Biochemist: The target is an N-acetyltransferase domain-containing protein from Neisseriaceae: MSEKIILPVLSLGGVRLEPLDVHHETGLREAVCDGEVWKLGVTSAPHPDRVADYIGTALATRLAFAVVDEEAGRVVGTTAYYHFEPQIPRLDIGFTWYAASARRTRINTCCKIMLLDSAFDVLACRCVGWRTDILNLASQRAIERLGAEKDGVLRMHMLRKDGSVRDTVVYSMLREDWCKNREILTGRLAGYGVQV

The starting nanobody, numbered sequentially along its chain, is: QVQLVESGGGLVQAGGSLRLSCAASGYTSSLKYRGWYRQAPGKERELVAGIILDIGMTYYADSVKGRFTISRDNAKNTVYLQMNSLKPEDTAVYYCAAAGRRPGLPDYWGQGTQVTVSS

The two are predicted to dock like this:
Amino acid sequence: MSEKIILPVLSLGGVRLEPLDVHHETGLREAVCDGEVWKLGVTSAPHPDRVADYIGTALATRLAFAVVDEEAGRVVGTTAYYHFEPQIPRLDIGFTWYAASARRTRINTCCKIMLLDSAFDVLACRCVGWRTDILNLASQRAIERLGAEKDGVLRMHMLRKDGSVRDTVVYSMLREDWCKNREILTGRLAGYGVQV
Amino acid sequence: QVQLVESGGGLVQAGGSLRLSCAASGYTSSLKYRGWYRQAPGKERELVAGIILDIGMTYYADSVKGRFTISRDNAKNTVYLQMNSLKPEDTAVYYCAAAGRRPGLPDYWGQGTQVTVSS
């Protein structure tokens, strides 16, 4: 059993990551309904009626955050650390989804900077990973745009919601790569008009 | 030589506010992290809030979320901790710390300033 990790509250660019808790239920329900995110077959987003169960599972199995848009004053999604391996150290980032209105905004870029700075600089990780469905082209493009490297494909890895079998694409980023990739991401923030 | 000087501590009633300042001097251009830590008697020093100076990313302990705000004035090489809705549990010596971008163990510490919150 690894050491307990107490998640901090992180803020950047008017976006806040705070530890997921049961009081986020209403906000996450509203977020998942924005663009009917649960209907995307390749995402982990829950049906609106199952948000309470989703939070319970997240609290039991991973280090989850609620994503808050401070300018709008509402929850717009969730993300998490999972698979923490303290001996390396390394972890994965995932279980990420946003309300449709929050996509293609500063929200994802701010979240990635906060999560990666915290993983590499606070948790002292040497490596951060991602796993995504081979059919989820949007997720693959987003991960590759961070500067992550494709490590491979896990064939017949798991079941999708509809019972079909998923191949999973595996990505990683090393601590050595983060300094350069961080500059690219922070430059992207300026393109959204976020002052740093 | 790097120096960090805290100010603004004192005695305040529960529910009150205080603002701490930490002025840095010396060769600090490579020290992008600033943090506020606190230590109550008989307890370990703990992170309260931190900031990465180049992008303004902030860190908070969950116990101070919504009550404390860290901010910076890069022109004065100074960081602030605005502490609102203070509780007796916030009583501690508060320390300013600095490190490179990767905070790990902070490399430099101030002398500390006492904050006492009476009931």

Structural biologist: Every structure and outcome here comes from prediction rather than measurement.

Biochemist: Does the D54I candidate bind less or more avidly than our starting baseline?

Structural biologist: Less avidly, by prediction. Asp54 in CDR2 forms a salt bridge with the target's Arg182. Isoleucine cannot pair with that charge, which may be why the candidate has no reliable bound position. Asp54 stays.

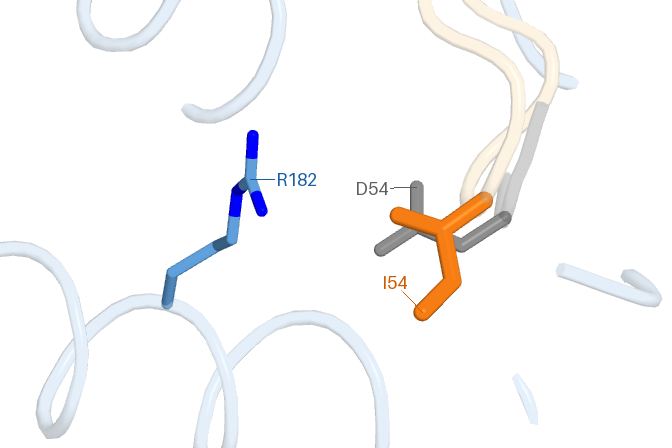
D54I beside target Arg182, with the old side chain gray, the new one orange and target residues blue. Only one of the repeated predictions is pictured each time, with dashes for its possible hydrogen bonds; the text counts only contacts that most of the models share.

Biochemist: Which better describes R102A: stronger than the baseline, or weaker?

Structural biologist: Weaker, in the model. Arg102 in CDR3 lies against the target's Asp121 and Arg175, making a salt bridge with the first and sharing the charge of the second. With alanine, the binder's placement becomes uncertain. The long side chain's contacts probably outweigh any repulsion, and arginine is kept.

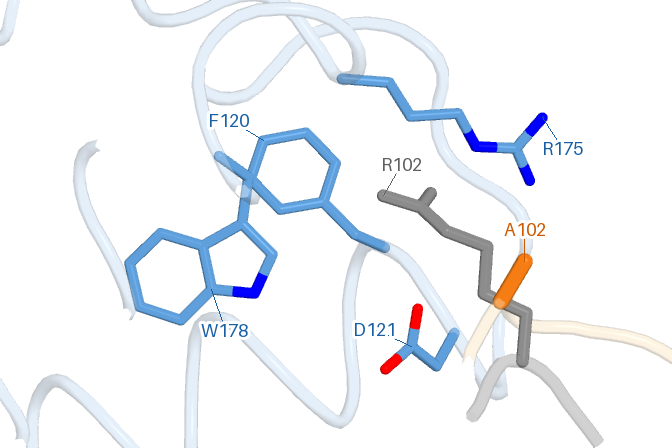
R102A, overlaid on the earlier design's pose, with target Phe120, Asp121, Arg175 and Trp178.

Biochemist: Evaluate R101K: better binder, worse binder, or equivalent?

Structural biologist: Equivalent, as computed. Arg101 in CDR3 rests against the target's similarly charged Arg182, whereas lysine only grazes target Asp121. Elsewhere, binder Tyr33 gains a hydrogen bond to Asp121 and binder Ile52 meets target Asp117. However, binder Lys32 now approaches Arg182, and binder Tyr59 leaves target Val122. These shifts may cancel, and the baseline is unchanged.

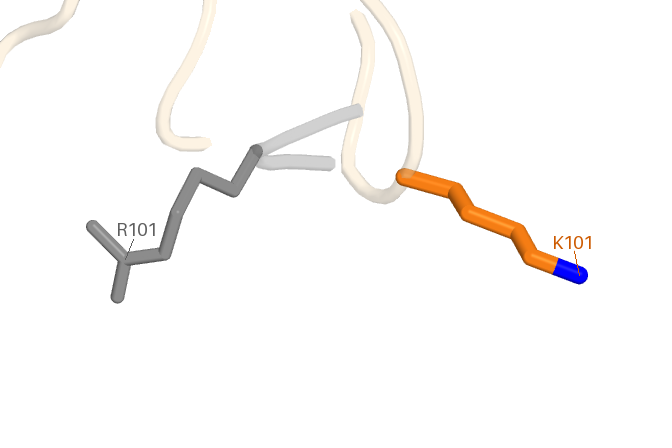
R101K, with the old binder overlaid on the new pose and no target residue near enough to draw.

Biochemist: Suppose P103L were present. Would the nanobody become a poorer binder?

Structural biologist: No, it is predicted to be a better one. Pro103 in CDR3 touches the target's Asp121, while leucine reaches target Val122, a more natural partner for a nonpolar side chain. Binder Tyr33 also gains a hydrogen bond to Asp121, and binder Lys32 replaces Arg101 as the positive charge near target Arg182. The benefit could come from the new contact or the wider adjustment. P103L enters the baseline.

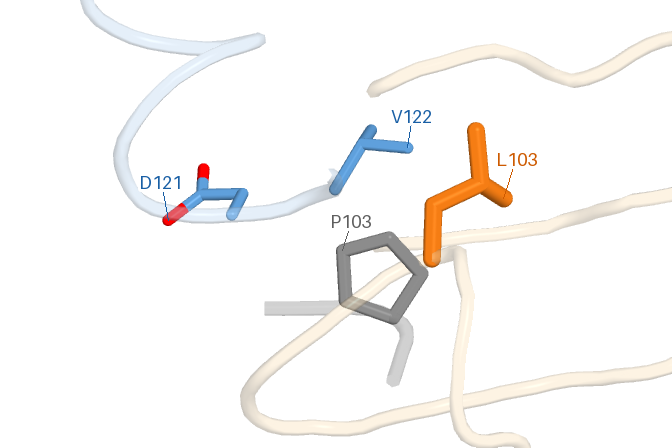
P103L with target Asp121 and Val122.

Biochemist: True or false: M57L would cost this baseline some binding.

Structural biologist: True, and the predicted loss is large. Met57 in CDR2 nestles among the target's Leu10, Leu12, Met114 and Asp117. With leucine, no convincing complex emerges. A branched side chain may be harder to accommodate than flexible methionine in this particular design, though that is only an inference. Met57 remains.

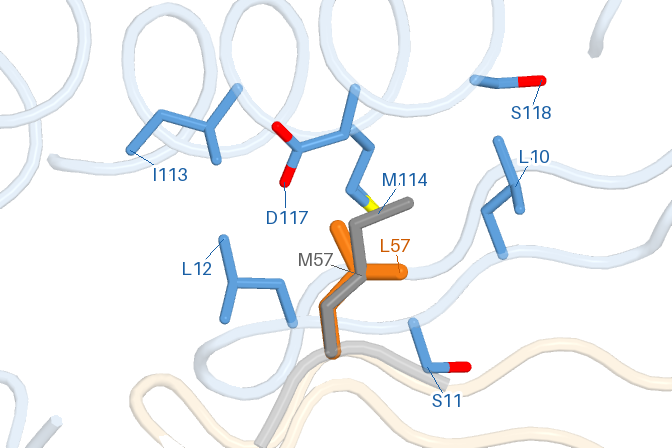
M57L amid target Leu10, Leu12, Met114 and Asp117.

Biochemist: I'm deciding whether to order I55M. Does it bind better or worse than the baseline?

Structural biologist: Far worse; modelled binding drops sharply. Ile55 in CDR2 fits against the target's Leu12, Thr186 and Val196, and the methionine candidate cannot be placed with confidence. Both side chains are hydrophobic, so this patch seems to care about shape too. Isoleucine stays.

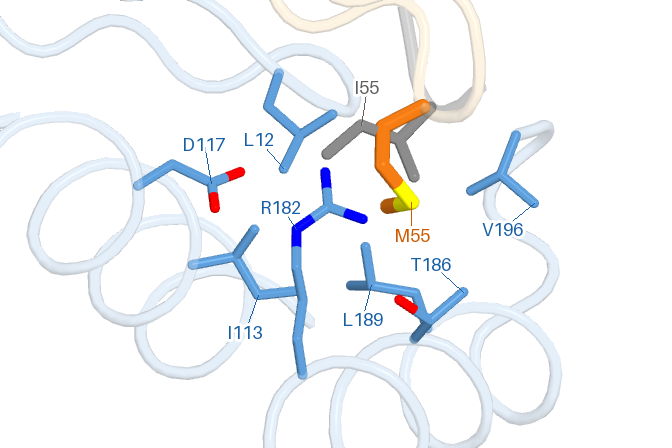
I55M with nearby target residues, including Leu12, Thr186 and Val196.

Biochemist: Would L103K bind less or more avidly than the baseline?

Structural biologist: Less avidly, the prediction says. This CDR3 position gives up the target's Val122 for contact with Ala124 and a backbone hydrogen bond to Asp121. Binder Arg102 picks up Val122 and moves clear of target Arg175, but binder Ile55 loses target Leu12 and Val196. That lost hydrophobic contact may outweigh the gains. Leu103 is retained.

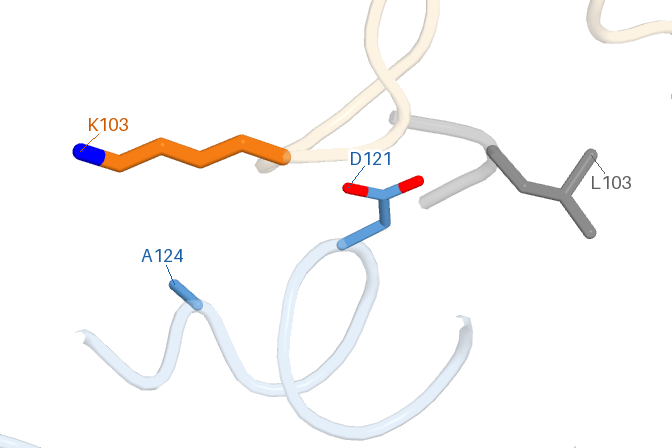
L103K with target Asp121 and Ala124, the old binder overlaid on the new pose.

Biochemist: Is T58K a stronger binder than the baseline, or a weaker one?

Structural biologist: A much stronger one, as predicted. Position 58 in CDR2 makes a backbone-to-backbone hydrogen bond with Ser11, in a target strand, whether it holds threonine or lysine. No other contact changes, so the contacts do not explain the gain. T58K joins P103L in the baseline.

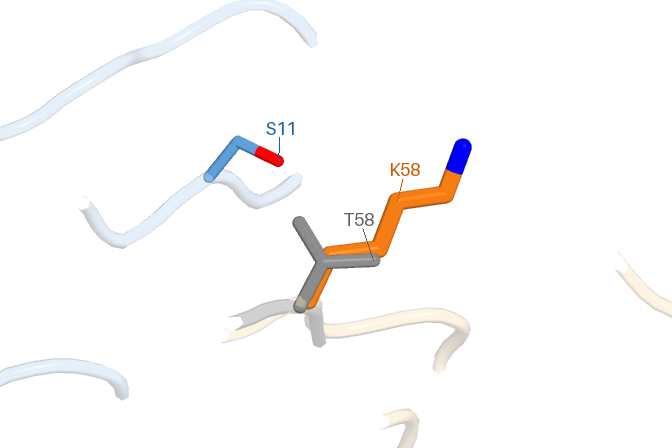
T58K beside target Ser11.

Biochemist: Evaluate M57L on this new baseline: better, worse, or equivalent?

Structural biologist: Equivalent in predicted binding. Leucine keeps this CDR2 position against the target's Leu12, Met114 and Asp117, and trades Leu10 for Ile113, one hydrophobic neighbor for another. Only T58K separates this candidate from the earlier M57L, so tolerance of leucine appears to depend on the adjacent residue. With nothing gained, Met57 stays.

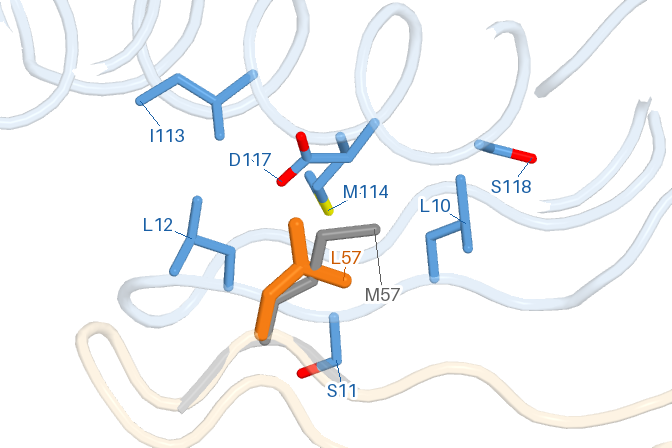
M57L with target Leu10, Leu12, Ile113, Met114 and Asp117.

Biochemist: True or false: G104D would cost the nanobody some binding.

Structural biologist: True; computed binding falls a long way. Gly104 in CDR3 hydrogen-bonds to the backbone of the target's Asp121. Aspartate preserves that bond but presses against Asp121, while binder Leu103 loses target Val122. Crowding two acidic residues together is a plausible cause, and glycine is kept.

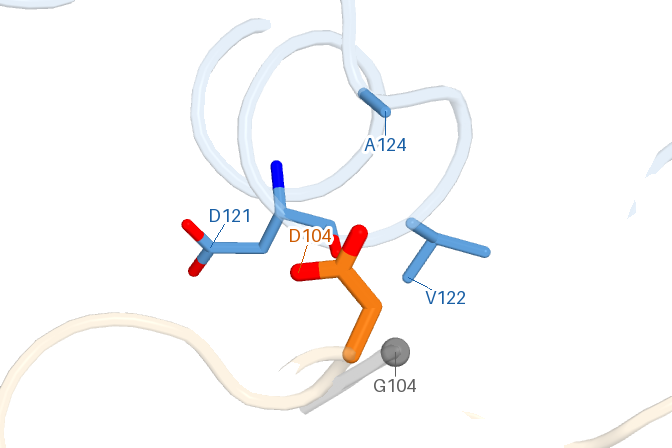
G104D with target Asp121, Val122 and Ala124.

Biochemist: Suppose the mutation is I52T. Would binding be poorer?

Structural biologist: No, it is expected to be better. Ile52 in CDR2 sits against the target's Asp117, while threonine only brushes Asp117 and Arg182. A smaller, polar side chain may suit those charged neighbors. Binder Leu103 loses target Val122 here too, so that contact seems dispensable. I52T is carried forward with P103L and T58K.

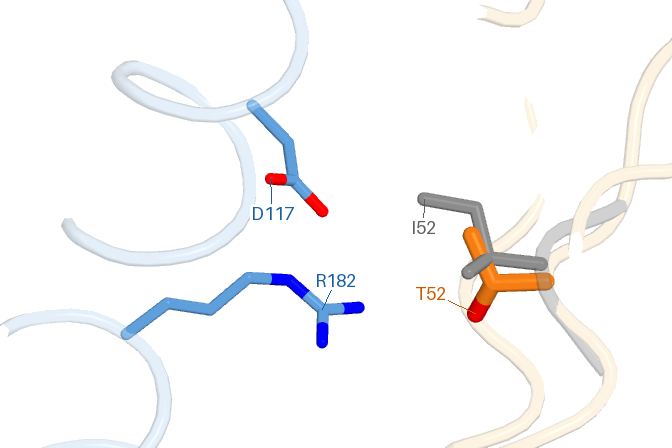
I52T with target Asp117 and Arg182.

Biochemist: If I order Y59K, should I expect better or worse binding than the baseline?

Structural biologist: Much worse, according to the model. Tyr59 in CDR2 spans the target's Pro8, Leu10 and Val122, whereas lysine reaches only the first two. Binder Arg102 also shifts from target Asp121 and Arg175 to the positively charged Arg182, and binder Leu103 meets target Asp117. An aromatic ring probably covers the nonpolar patch better than a slender, charged chain. Tyr59 remains.

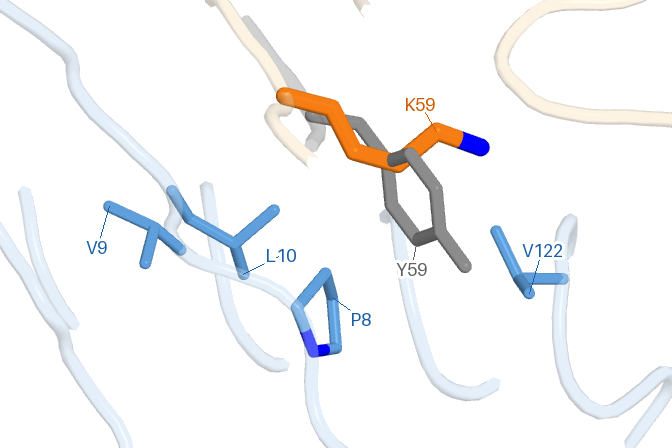
Y59K with target Pro8, Val9, Leu10 and Val122.

Biochemist: With Thr52 in place, does M57L bind less or more avidly than the baseline?

Structural biologist: About equally avidly, by prediction. Both side chains at this CDR2 position touch the target's Leu12, Met114 and Asp117. Leucine adds target Ile113, and binder Tyr33 settles against target Asp121, yet the extra contacts bring no clear advantage. The baseline keeps methionine.

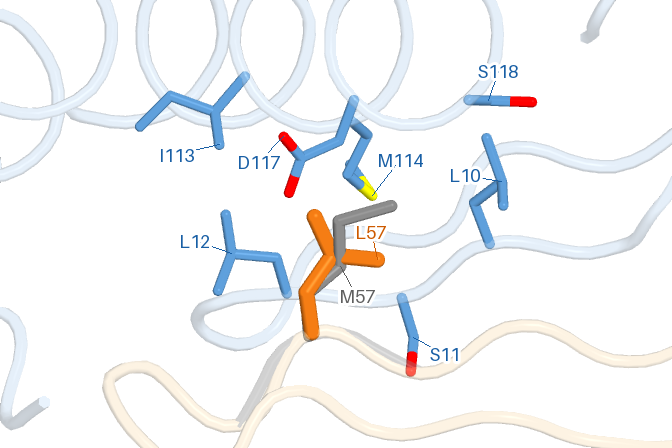
M57L among target Leu12, Ile113, Met114 and Asp117.

Biochemist: Which describes R34M: a stronger binder or a weaker one?

Structural biologist: A far weaker one, as modelled. Neither arginine nor methionine at this CDR1 position touches the target consistently. Binder Leu103 gains contact with target Asp121, and binder Arg102 is no longer close to the charge of target Arg175, but neither change explains such a loss. Arg34 might support the nanobody's own loops. It stays.

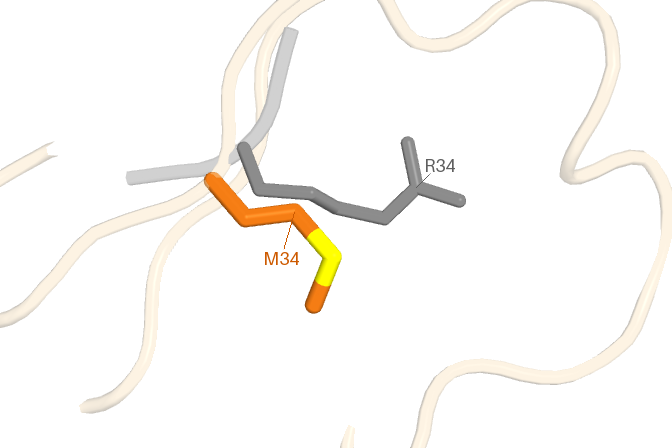
R34M, with no target residue near enough to draw.

Biochemist: How does I55T rate: better, worse, or equivalent?

Structural biologist: Far worse in predicted binding, with no dependable bound arrangement. Threonine branches like isoleucine but is smaller and polar, so it probably serves poorly where CDR2 meets the target's Leu12, Thr186 and Val196. Ile55 is kept.

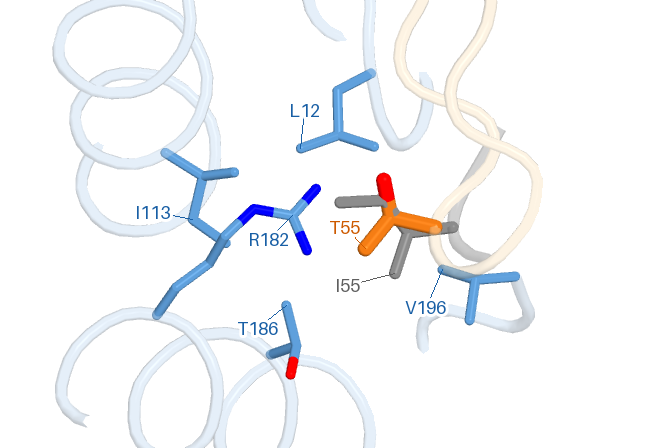
I55T with target Leu12, Ile113, Arg182, Thr186 and Val196.

Biochemist: Which design is best overall?

Structural biologist: The one carrying I52T, T58K and P103L, predicted to bind far better than the start, with a confidently modelled interface: QVQLVESGGGLVQAGGSLRLSCAASGYTSSLKYRGWYRQAPGKERELVAGITLDIGMKYYADSVKGRFTISRDNAKNTVYLQMNSLKPEDTAVYYCAAAGRRLGLPDYWGQGTQVTVSS

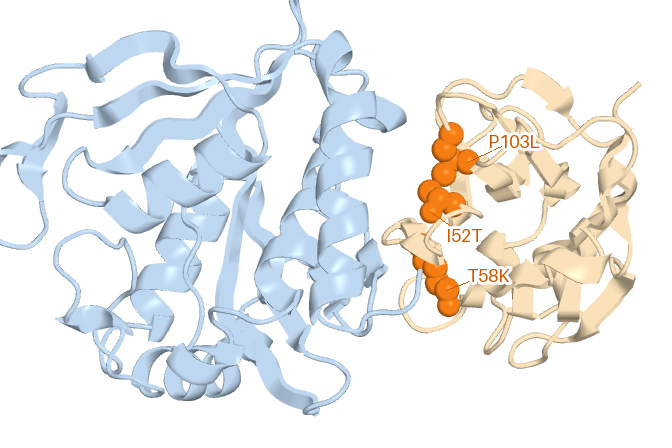
The final complex, with the target pale blue, the binder pale orange and side chains that differ from the start as orange spheres.

Biochemist: So what does this target want from a binder?

Structural biologist: The predictions favor an interface centered on CDR2. The backbones of binder Lys58 and Tyr60 pair with the target strand at Ser11 and Val9. Alongside, binder Ile55 covers target Leu12, Thr186 and Val196; binder Met57 meets Leu12, Met114 and Asp117; and the binder's aromatic Tyr59 covers Pro8, Leu10 and Val122. Leucine serves at 57 only in the candidates carrying Lys58, whose large benefit remains unexplained.

Against the target's charged helical residues, they favor an acidic Asp54 facing Arg182, a small polar Thr52 near Asp117, and a long Arg102 against Asp121, which also hydrogen-bonds with binder Tyr33. Leucine is preferred to proline or lysine at binder position 103.

On the binder, the predictions argue against removing the charged side chains at 54 or 102, putting methionine or threonine at 55, and introducing lysine at 59 or aspartate at 104. They also favor keeping Arg34 over methionine, even though it makes no lasting contact with the target.